User: A glutamate on a helix of my target, an RNA-guided endonuclease of the TnpB family from Bacillota, draws hydrogen bonds from a whole stretch of my nanobody's CDR2.

Target: MQKGIKFRIYPNREQKNFIHQTLRCCRFIYNRGLAMRKEGYENGEKIGYSQTSAMLTELKKQEEFVFLKAADSIALQQSLRDLDRGFVNFFQKRASYPTFKSKHNWFQSYRTVNQKDNIRIVGRYIKLPKLGFVKIRQSMEVEKINHVIIEHTPAGKYFAVLNVDFEPEPRSNAGGTIGIDVGIKAFYSDSNGNTVSNPRYLERSMRKLIREQRRLSRKQKDSHNREKQRIRVARVYEKVTNQRNDFLQKPSTMLVRENQ

Starting nanobody: EVQLVESGGGLVQPGGSLRLSCAASGFAFKFYGMSWVRQAPGKGLEWIGRIGIYGSTKYNPSLKSLVTISRDNSKNTLYLQMNSLRAEDTATYYCAKLRKLAVDSTGFDGLDYWGQGTTVTVSS

Folding the sequences together gives this model.
Amino acid sequence: MQKGIKFRIYPNREQKNFIHQTLRCCRFIYNRGLAMRKEGYENGEKIGYSQTSAMLTELKKQEEFVFLKAADSIALQQSLRDLDRGFVNFFQKRASYPTFKSKHNWFQSYRTVNQKDNIRIVGRYIKLPKLGFVKIRQSMEVEKINHVIIEHTPAGKYFAVLNVDFEPEPRSNAGGTIGIDVGIKAFYSDSNGNTVSNPRYLERSMRKLIREQRRLSRKQKDSHNREKQRIRVARVYEKVTNQRNDFLQKPSTMLVRENQ
Amino acid sequence: EVQLVESGGGLVQPGGSLRLSCAASGFAFKFYGMSWVRQAPGKGLEWIGRIGIYGSTKYNPSLKSLVTISRDNSKNTLYLQMNSLRAEDTATYYCAKLRKLAVDSTGFDGLDYWGQGTTVTVSS
Repeated sequence: MQKGIKFRIYPNREQKNFIHQTLRCCRFIYNRGLAMRKEGYENGEKIGYSQTSAMLTELKKQEEFVFLKAADSIALQQSLRDLDRGFVNFFQKRASYPTFKSKHNWFQSYRTVNQKDNIRIVGRYIKLPKLGFVKIRQSMEVEKINHVIIEHTPAGKYFAVLNVDFEPEPRSNAGGTIGIDVGIKAFYSDSNGNTVSNPRYLERSMRKLIREQRRLSRKQKDSHNREKQRIRVARVYEKVTNQRNDFLQKPSTMLVRENQ
Repeated sequence: EVQLVESGGGLVQPGGSLRLSCAASGFAFKFYGMSWVRQAPGKGLEWIGRIGIYGSTKYNPSLKSLVTISRDNSKNTLYLQMNSLRAEDTATYYCAKLRKLAVDSTGFDGLDYWGQGTTVTVSS
């Protein structure tokens, strides 16, 4: 069994620089791979992961693209595998057509794989490919690490999402489990809609977001004050997102407990 | 350094056809998208179309029926085929290179180097 576990990490300045270099390179190669696959499809050619991986190899030979060699090479290949998965999901009607990634996307991540123990936890640190030992806030024990997703959030925080092996413990089977996937809708119907449709705290946070975005638009482009305001906007956006997620989860949790 | 040299312009009669070439050097041509742009006398620039690194094309809708863009990566050459030419197609025709990050750009976005142009005159 495998599970994803998110831990906060605290990279130093050099480690942050490497993470952002790898993020930029992953976005670049993902977009090149997407363009290649899109054009191949339009021209009636079969272009898949193998062809995009070969394209990456050829790009690294060009002086103009040598910057790709400074990134986590596993992460670059994983970006092309993510693209391939996106097309598989599109053809299986589980997702829309893959889209180009923007440098203005506030949330960014890359995936790297544990090969020959290049990812391990040692004390209060996690060893990561080409990053060395990064301080980690570990809240639980983990066993075999299969791969790690390094995330950078709009609020300027860094996380490591560890894919780990675990042994699931047998669960009590006292009369079965009732899964209420429509519990949010049923909860709304039963409660007159008043118990879950009151977004006063969310409305306040959304108004604050709009105000802070207007302040951002008034700051001089590329100024220090504009960057400070951008981070402030990102923190308000994170709060709105957390409040929305908390609001949506509470009705589902209440309904499940009431059915026990 | 990047160089783009257009050729194949000249005088052509209305209804005629013409093929322009753009010889590229100083960069790894096959890894860059390319565009054609024109400027008629006394008018602004008009984007004609763009060809991607793997051969797909997008055109200005007003010119789509009149033009075909192709490339030959083995010769580092971009082509513009024009058919059924009219007097209003009289212009200087430029080829232009897209930046390395502009893999799907259309219009004037992403163009970083331009040729000197070749003049096409459509007249009796």

How do the two fit together?

Reply: The structures and outcomes here are all computed, and nothing is measured. With each chain numbered sequentially, not by an antibody scheme, that glutamate is target E39, met by binder residues 53 to 56. In CDR1, F31 rests against target E58, L59, Q62 and F65. CDR3 covers target F28, R32, A35 and F100, and its D104 forms a salt bridge with target K38. This design is the first baseline.

User: What does Y54H+K100Q do to the nanobody?

Reply: It comes out behind in the prediction. Binder Y54 lies against target M36 and E39, while K100 touches target F65 and makes a backbone hydrogen bond to R32. The variant cannot be placed reliably, so neither mutation can be singled out.

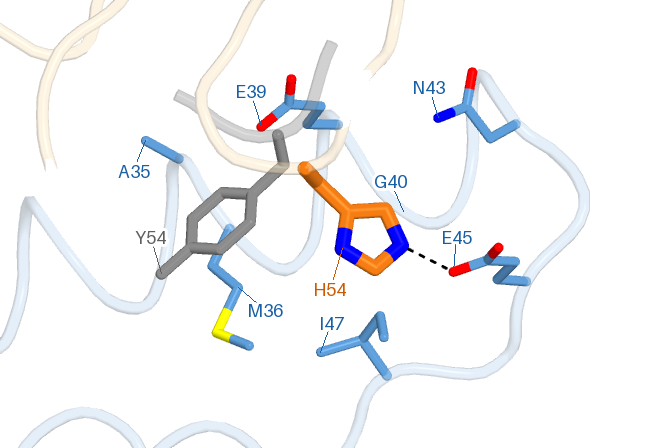
Y54H near target M36, E39 and N43, with the old side chain gray, the new one orange and target residues blue. Here and below, any dashes link polar atoms that lie close in one sampled model; the text counts only contacts that most of the models share.

User: And I53F+K100Q?

Reply: This pair comes out ahead in the prediction and becomes the baseline. Binder F53 keeps the backbone hydrogen bond to target E39 and adds packing against A35 and M36, a nonpolar patch that plausibly suits a ring. Binder Q100 gives up target R32 and F65 for F28. Since the mutations arrive together, this design credits neither alone.

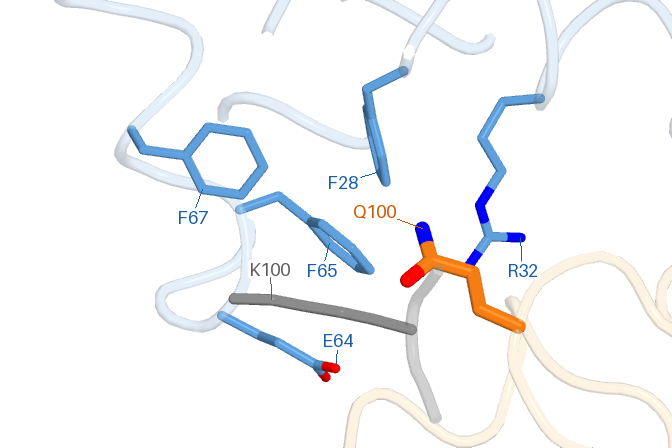
K100Q among target F28, R32 and F65.

User: How about F31N+Y54W?

Reply: The prediction puts it far behind, with no dependable pose. Binder F31 sits among target R32, E58, L59, Q62 and F65, which a small polar asparagine probably covers poorly. Tryptophan may also fit awkwardly at 54, but the effects cannot be separated.

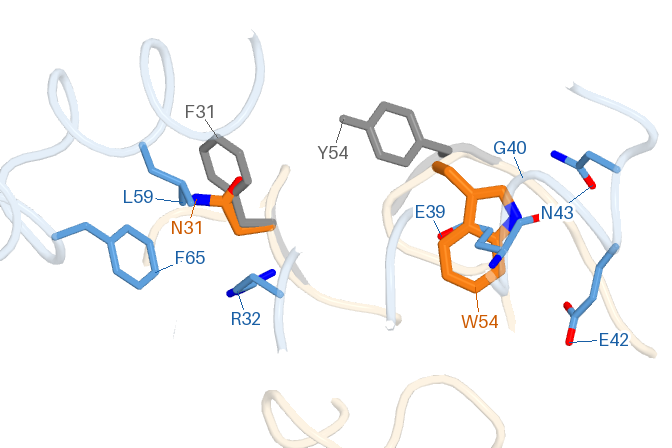
F31N+Y54W laid onto the baseline's pose, near target R32, E39, L59 and F65.

User: What happens with S56N?

Reply: It comes out far behind in the prediction. Binder S56 nestles against target E39, hydrogen bonding through both backbone and side chain. The variant has no trustworthy placement, so it is only an inference that serine's short hydroxyl meets the carboxylate better than a longer amide.

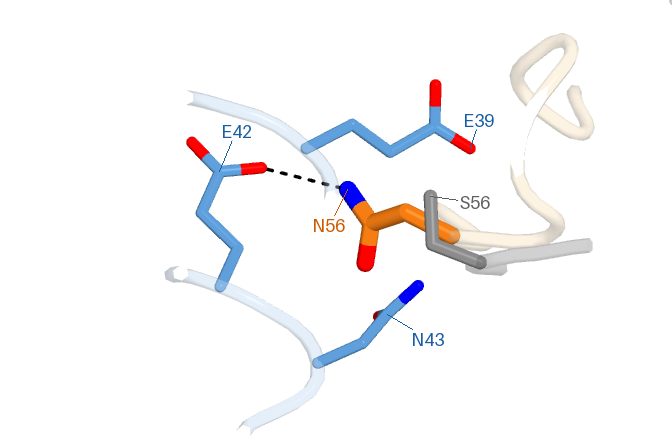
S56N beside target E39, E42 and N43.

User: And R50K+S56N?

Reply: That lands behind the baseline in the prediction. Binder R50 has a salt bridge to target E42, whereas K50 finds no stable partner. Binder N56 keeps the backbone bond to target E39 and touches N43, but its side chain bonds to E42 instead of E39. Asparagine can evidently fit, though the contacts do not explain why the pair loses less than S56N alone.

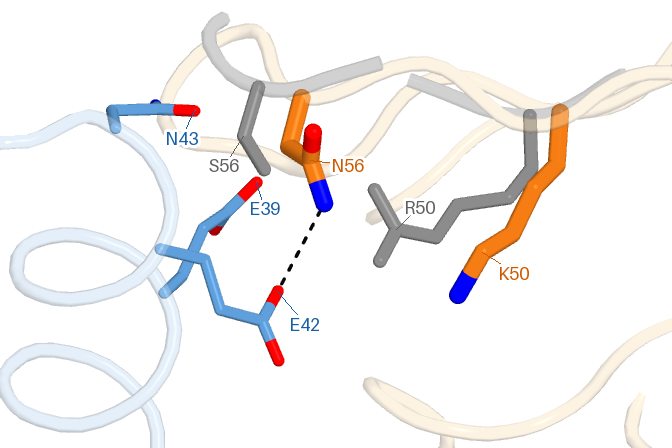
R50K+S56N with target E39, E42 and N43.

User: What about A28R+Y54I?

Reply: In the prediction it falls far behind. Binder R28 trades a backbone hydrogen bond to target E64 for bonding and packing with Q62. Binder I54 makes backbone bonds to target E39 and N43 but lacks tyrosine's contact with M36, and binder S56 loses its side-chain bond to E39. Either mutation could be responsible.

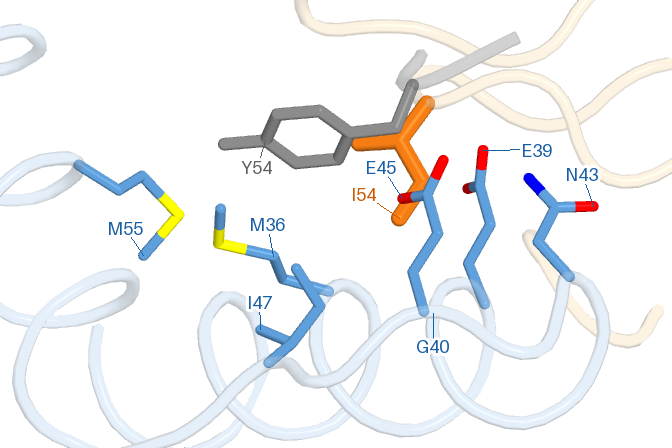
Y54I near target M36, E39 and N43.

User: How does F31L+R50F fare?

Reply: Far behind in the prediction, and without a credible pose. Leucine offers less surface than the F31 ring beside target L59 and F65, and phenylalanine at 50 cannot form a salt bridge with target E42. Both are plausible costs.

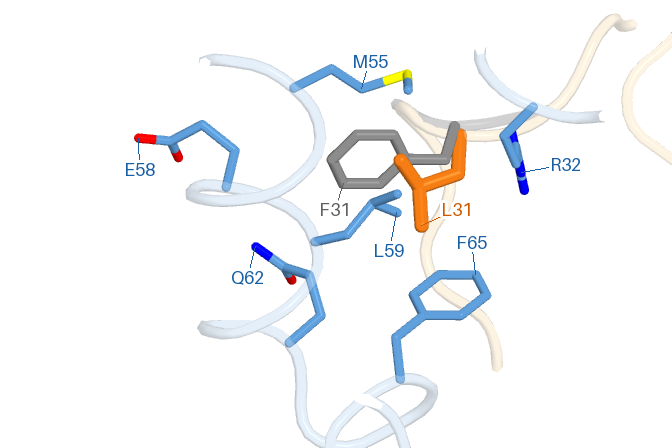
F31L laid onto the baseline's pose, among target R32, L59, Q62 and F65.

User: And Y54K by itself?

Reply: It comes out far behind in the prediction, with no reliable placement. Lysine might seem a match for the nearby glutamates, but it removes the ring lying on target M36 and E39. That suggests this position depends more on packing than on opposite charge.

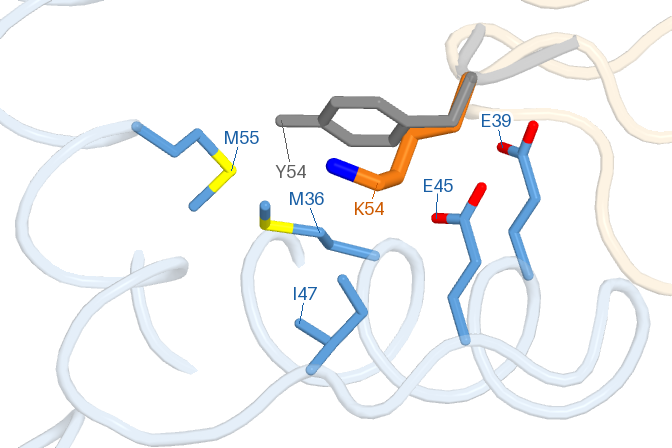
Y54K laid onto the baseline's pose, near target M36, E39 and E45.

User: What does F53R do?

Reply: The prediction leaves this design far behind too, and its pose is uncertain. Binder F53 covers target A35 and M36, where burying a charged group is probably costly.

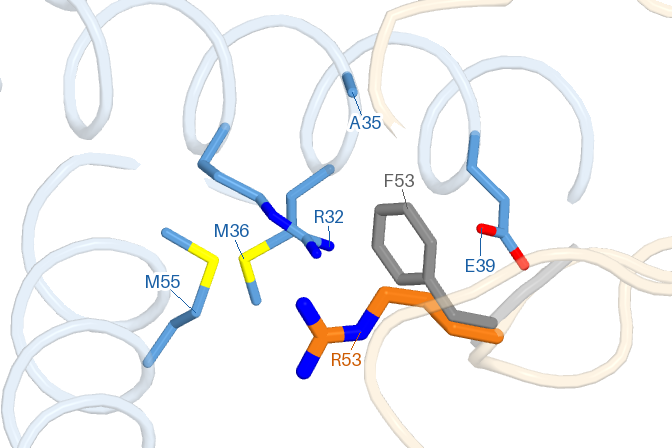
F53R laid onto the baseline's pose, beside target R32, A35 and M36.

User: What about A28V?

Reply: Valine comes out behind in the prediction. It touches target Q62, but the backbone hydrogen bond to E64 disappears, as does binder S56's side-chain bond to target E39. A new contact between binder Q100 and target F65 apparently does not compensate. The baseline still carries just I53F+K100Q.

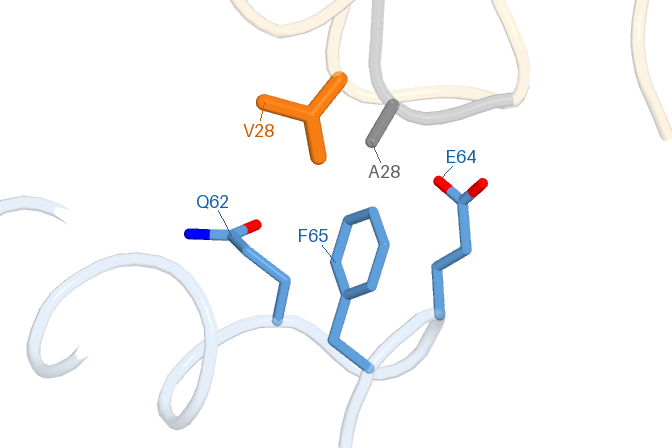
A28V next to target Q62, E64 and F65.

User: And A28T+L101Y?

Reply: The prediction puts it ahead, and both mutations join the baseline. Binder T28 touches target Q62 as valine does, yet keeps the backbone bond to E64 and adds a side-chain bond to it. The two residues are similar in shape, so the hydroxyl may be the difference. Binder Y101 retains leucine's contacts with target N31 and R32 and reaches the target's F28 and F100 rings. Binder S56 also gains a bond to target E42. Each mutation's share is unknown.

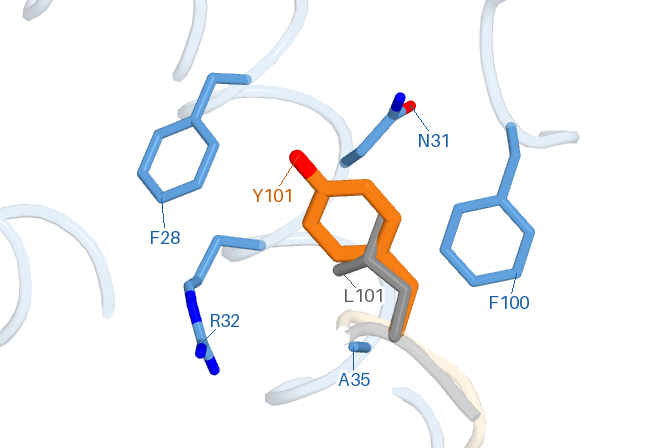
L101Y among target F28, N31, R32 and F100.

User: How does Y32K do?

Reply: It ends up far behind in the prediction, with no settled pose. Binder Y32 hydrogen bonds to target E64 and lies against E64 and F65. Lysine could in principle pair with the glutamate, but probably cannot replace the ring's packing.

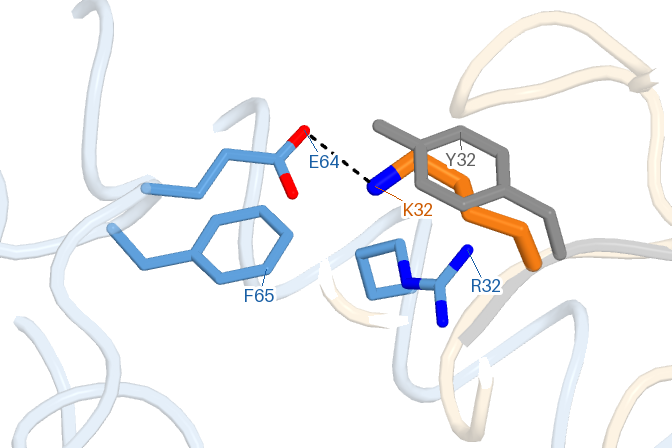
Y32K laid onto the baseline's pose, near target R32, E64 and F65.

User: What about Q100K, restoring the starting residue?

Reply: Lysine comes out ahead in the prediction, giving a new baseline. Where glutamine touches only target F28, binder K100 lies along F65 and F67, bonds to the backbone of E64 and makes a backbone bond to R32. Its long chain and amine seem to supply packing and hydrogen bonding together.

Elsewhere, binder T28, F53 and V103 gain contacts, while Y32 lets go of target E64 and F53 loses its backbone bond to target E39. The result suggests that I53F drives the gain of I53F+K100Q, although the surrounding sequence differs.

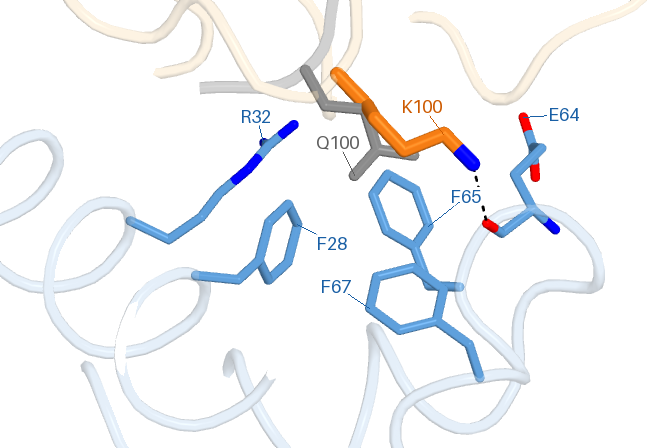
Q100K with the old binder laid onto the new pose, among target F28, R32, E64, F65 and F67.

User: And F53L+K100P?

Reply: That design comes out far behind in the prediction. Binder L53 still touches target R32 and regains the backbone bond to E39, but loses A35, M36 and M55. Binder P100 keeps the backbone bond to target R32 while exchanging E64, F65 and F67 for F28. Binder Y32 recovers target E64, but Y54 loses target G40 and E45. Reduced packing at either mutated position could explain the drop.

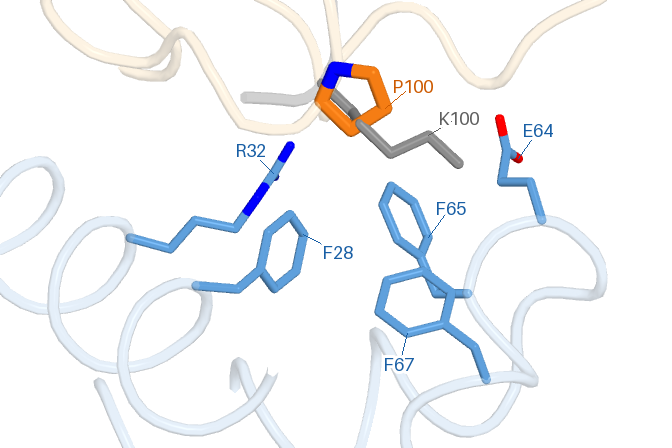
K100P near target F28, R32, F65 and F67.

User: Which design is best overall?

Reply: The one carrying A28T+I53F+L101Y, with the original K100 restored. It comes out far ahead of the start in the prediction, and its interface is modelled with confidence.

Its sequence: EVQLVESGGGLVQPGGSLRLSCAASGFTFKFYGMSWVRQAPGKGLEWIGRIGFYGSTKYNPSLKSLVTISRDNSKNTLYLQMNSLRAEDTATYYCAKLRKYAVDSTGFDGLDYWGQGTTVTVSS

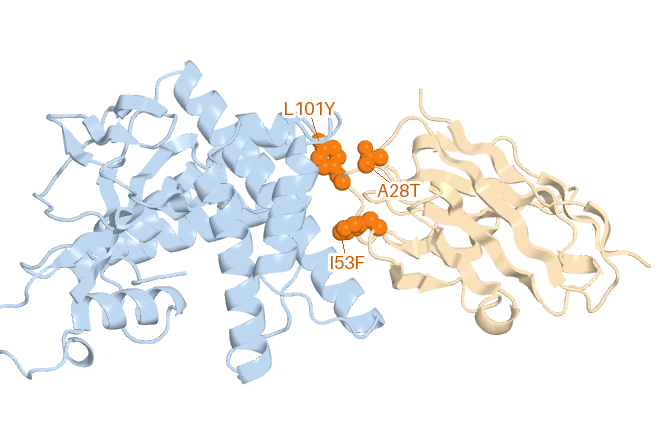
The final complex, with the target pale blue, the binder pale orange and the side chains of A28T+I53F+L101Y as orange spheres.

User: So what does this target want from a binder?

Reply: The predictions favor aromatic rings on its nonpolar patches: binder F31 against target L59 and F65, Y32 against F65, F53 over A35, M36 and M55, and Y54 along M36, E39 and I47. They also favor a small hydroxyl residue at binder 56, beside target E39 and E42, and lysine at 100, reaching target E64, F65 and F67.

Threonine at binder 28, bonding to target Q62 and E64, and tyrosine at 101, on target F28, are supported as a pair. The case for keeping binder F31 and R50 likewise rests on paired mutations. Binder V103 and D104 contact the target but are never varied.

The predictions disfavor replacing the rings at binder 32, 53 or 54 with positive side chains, even with target glutamates nearby, and also disfavor asparagine at 56 and valine at 28.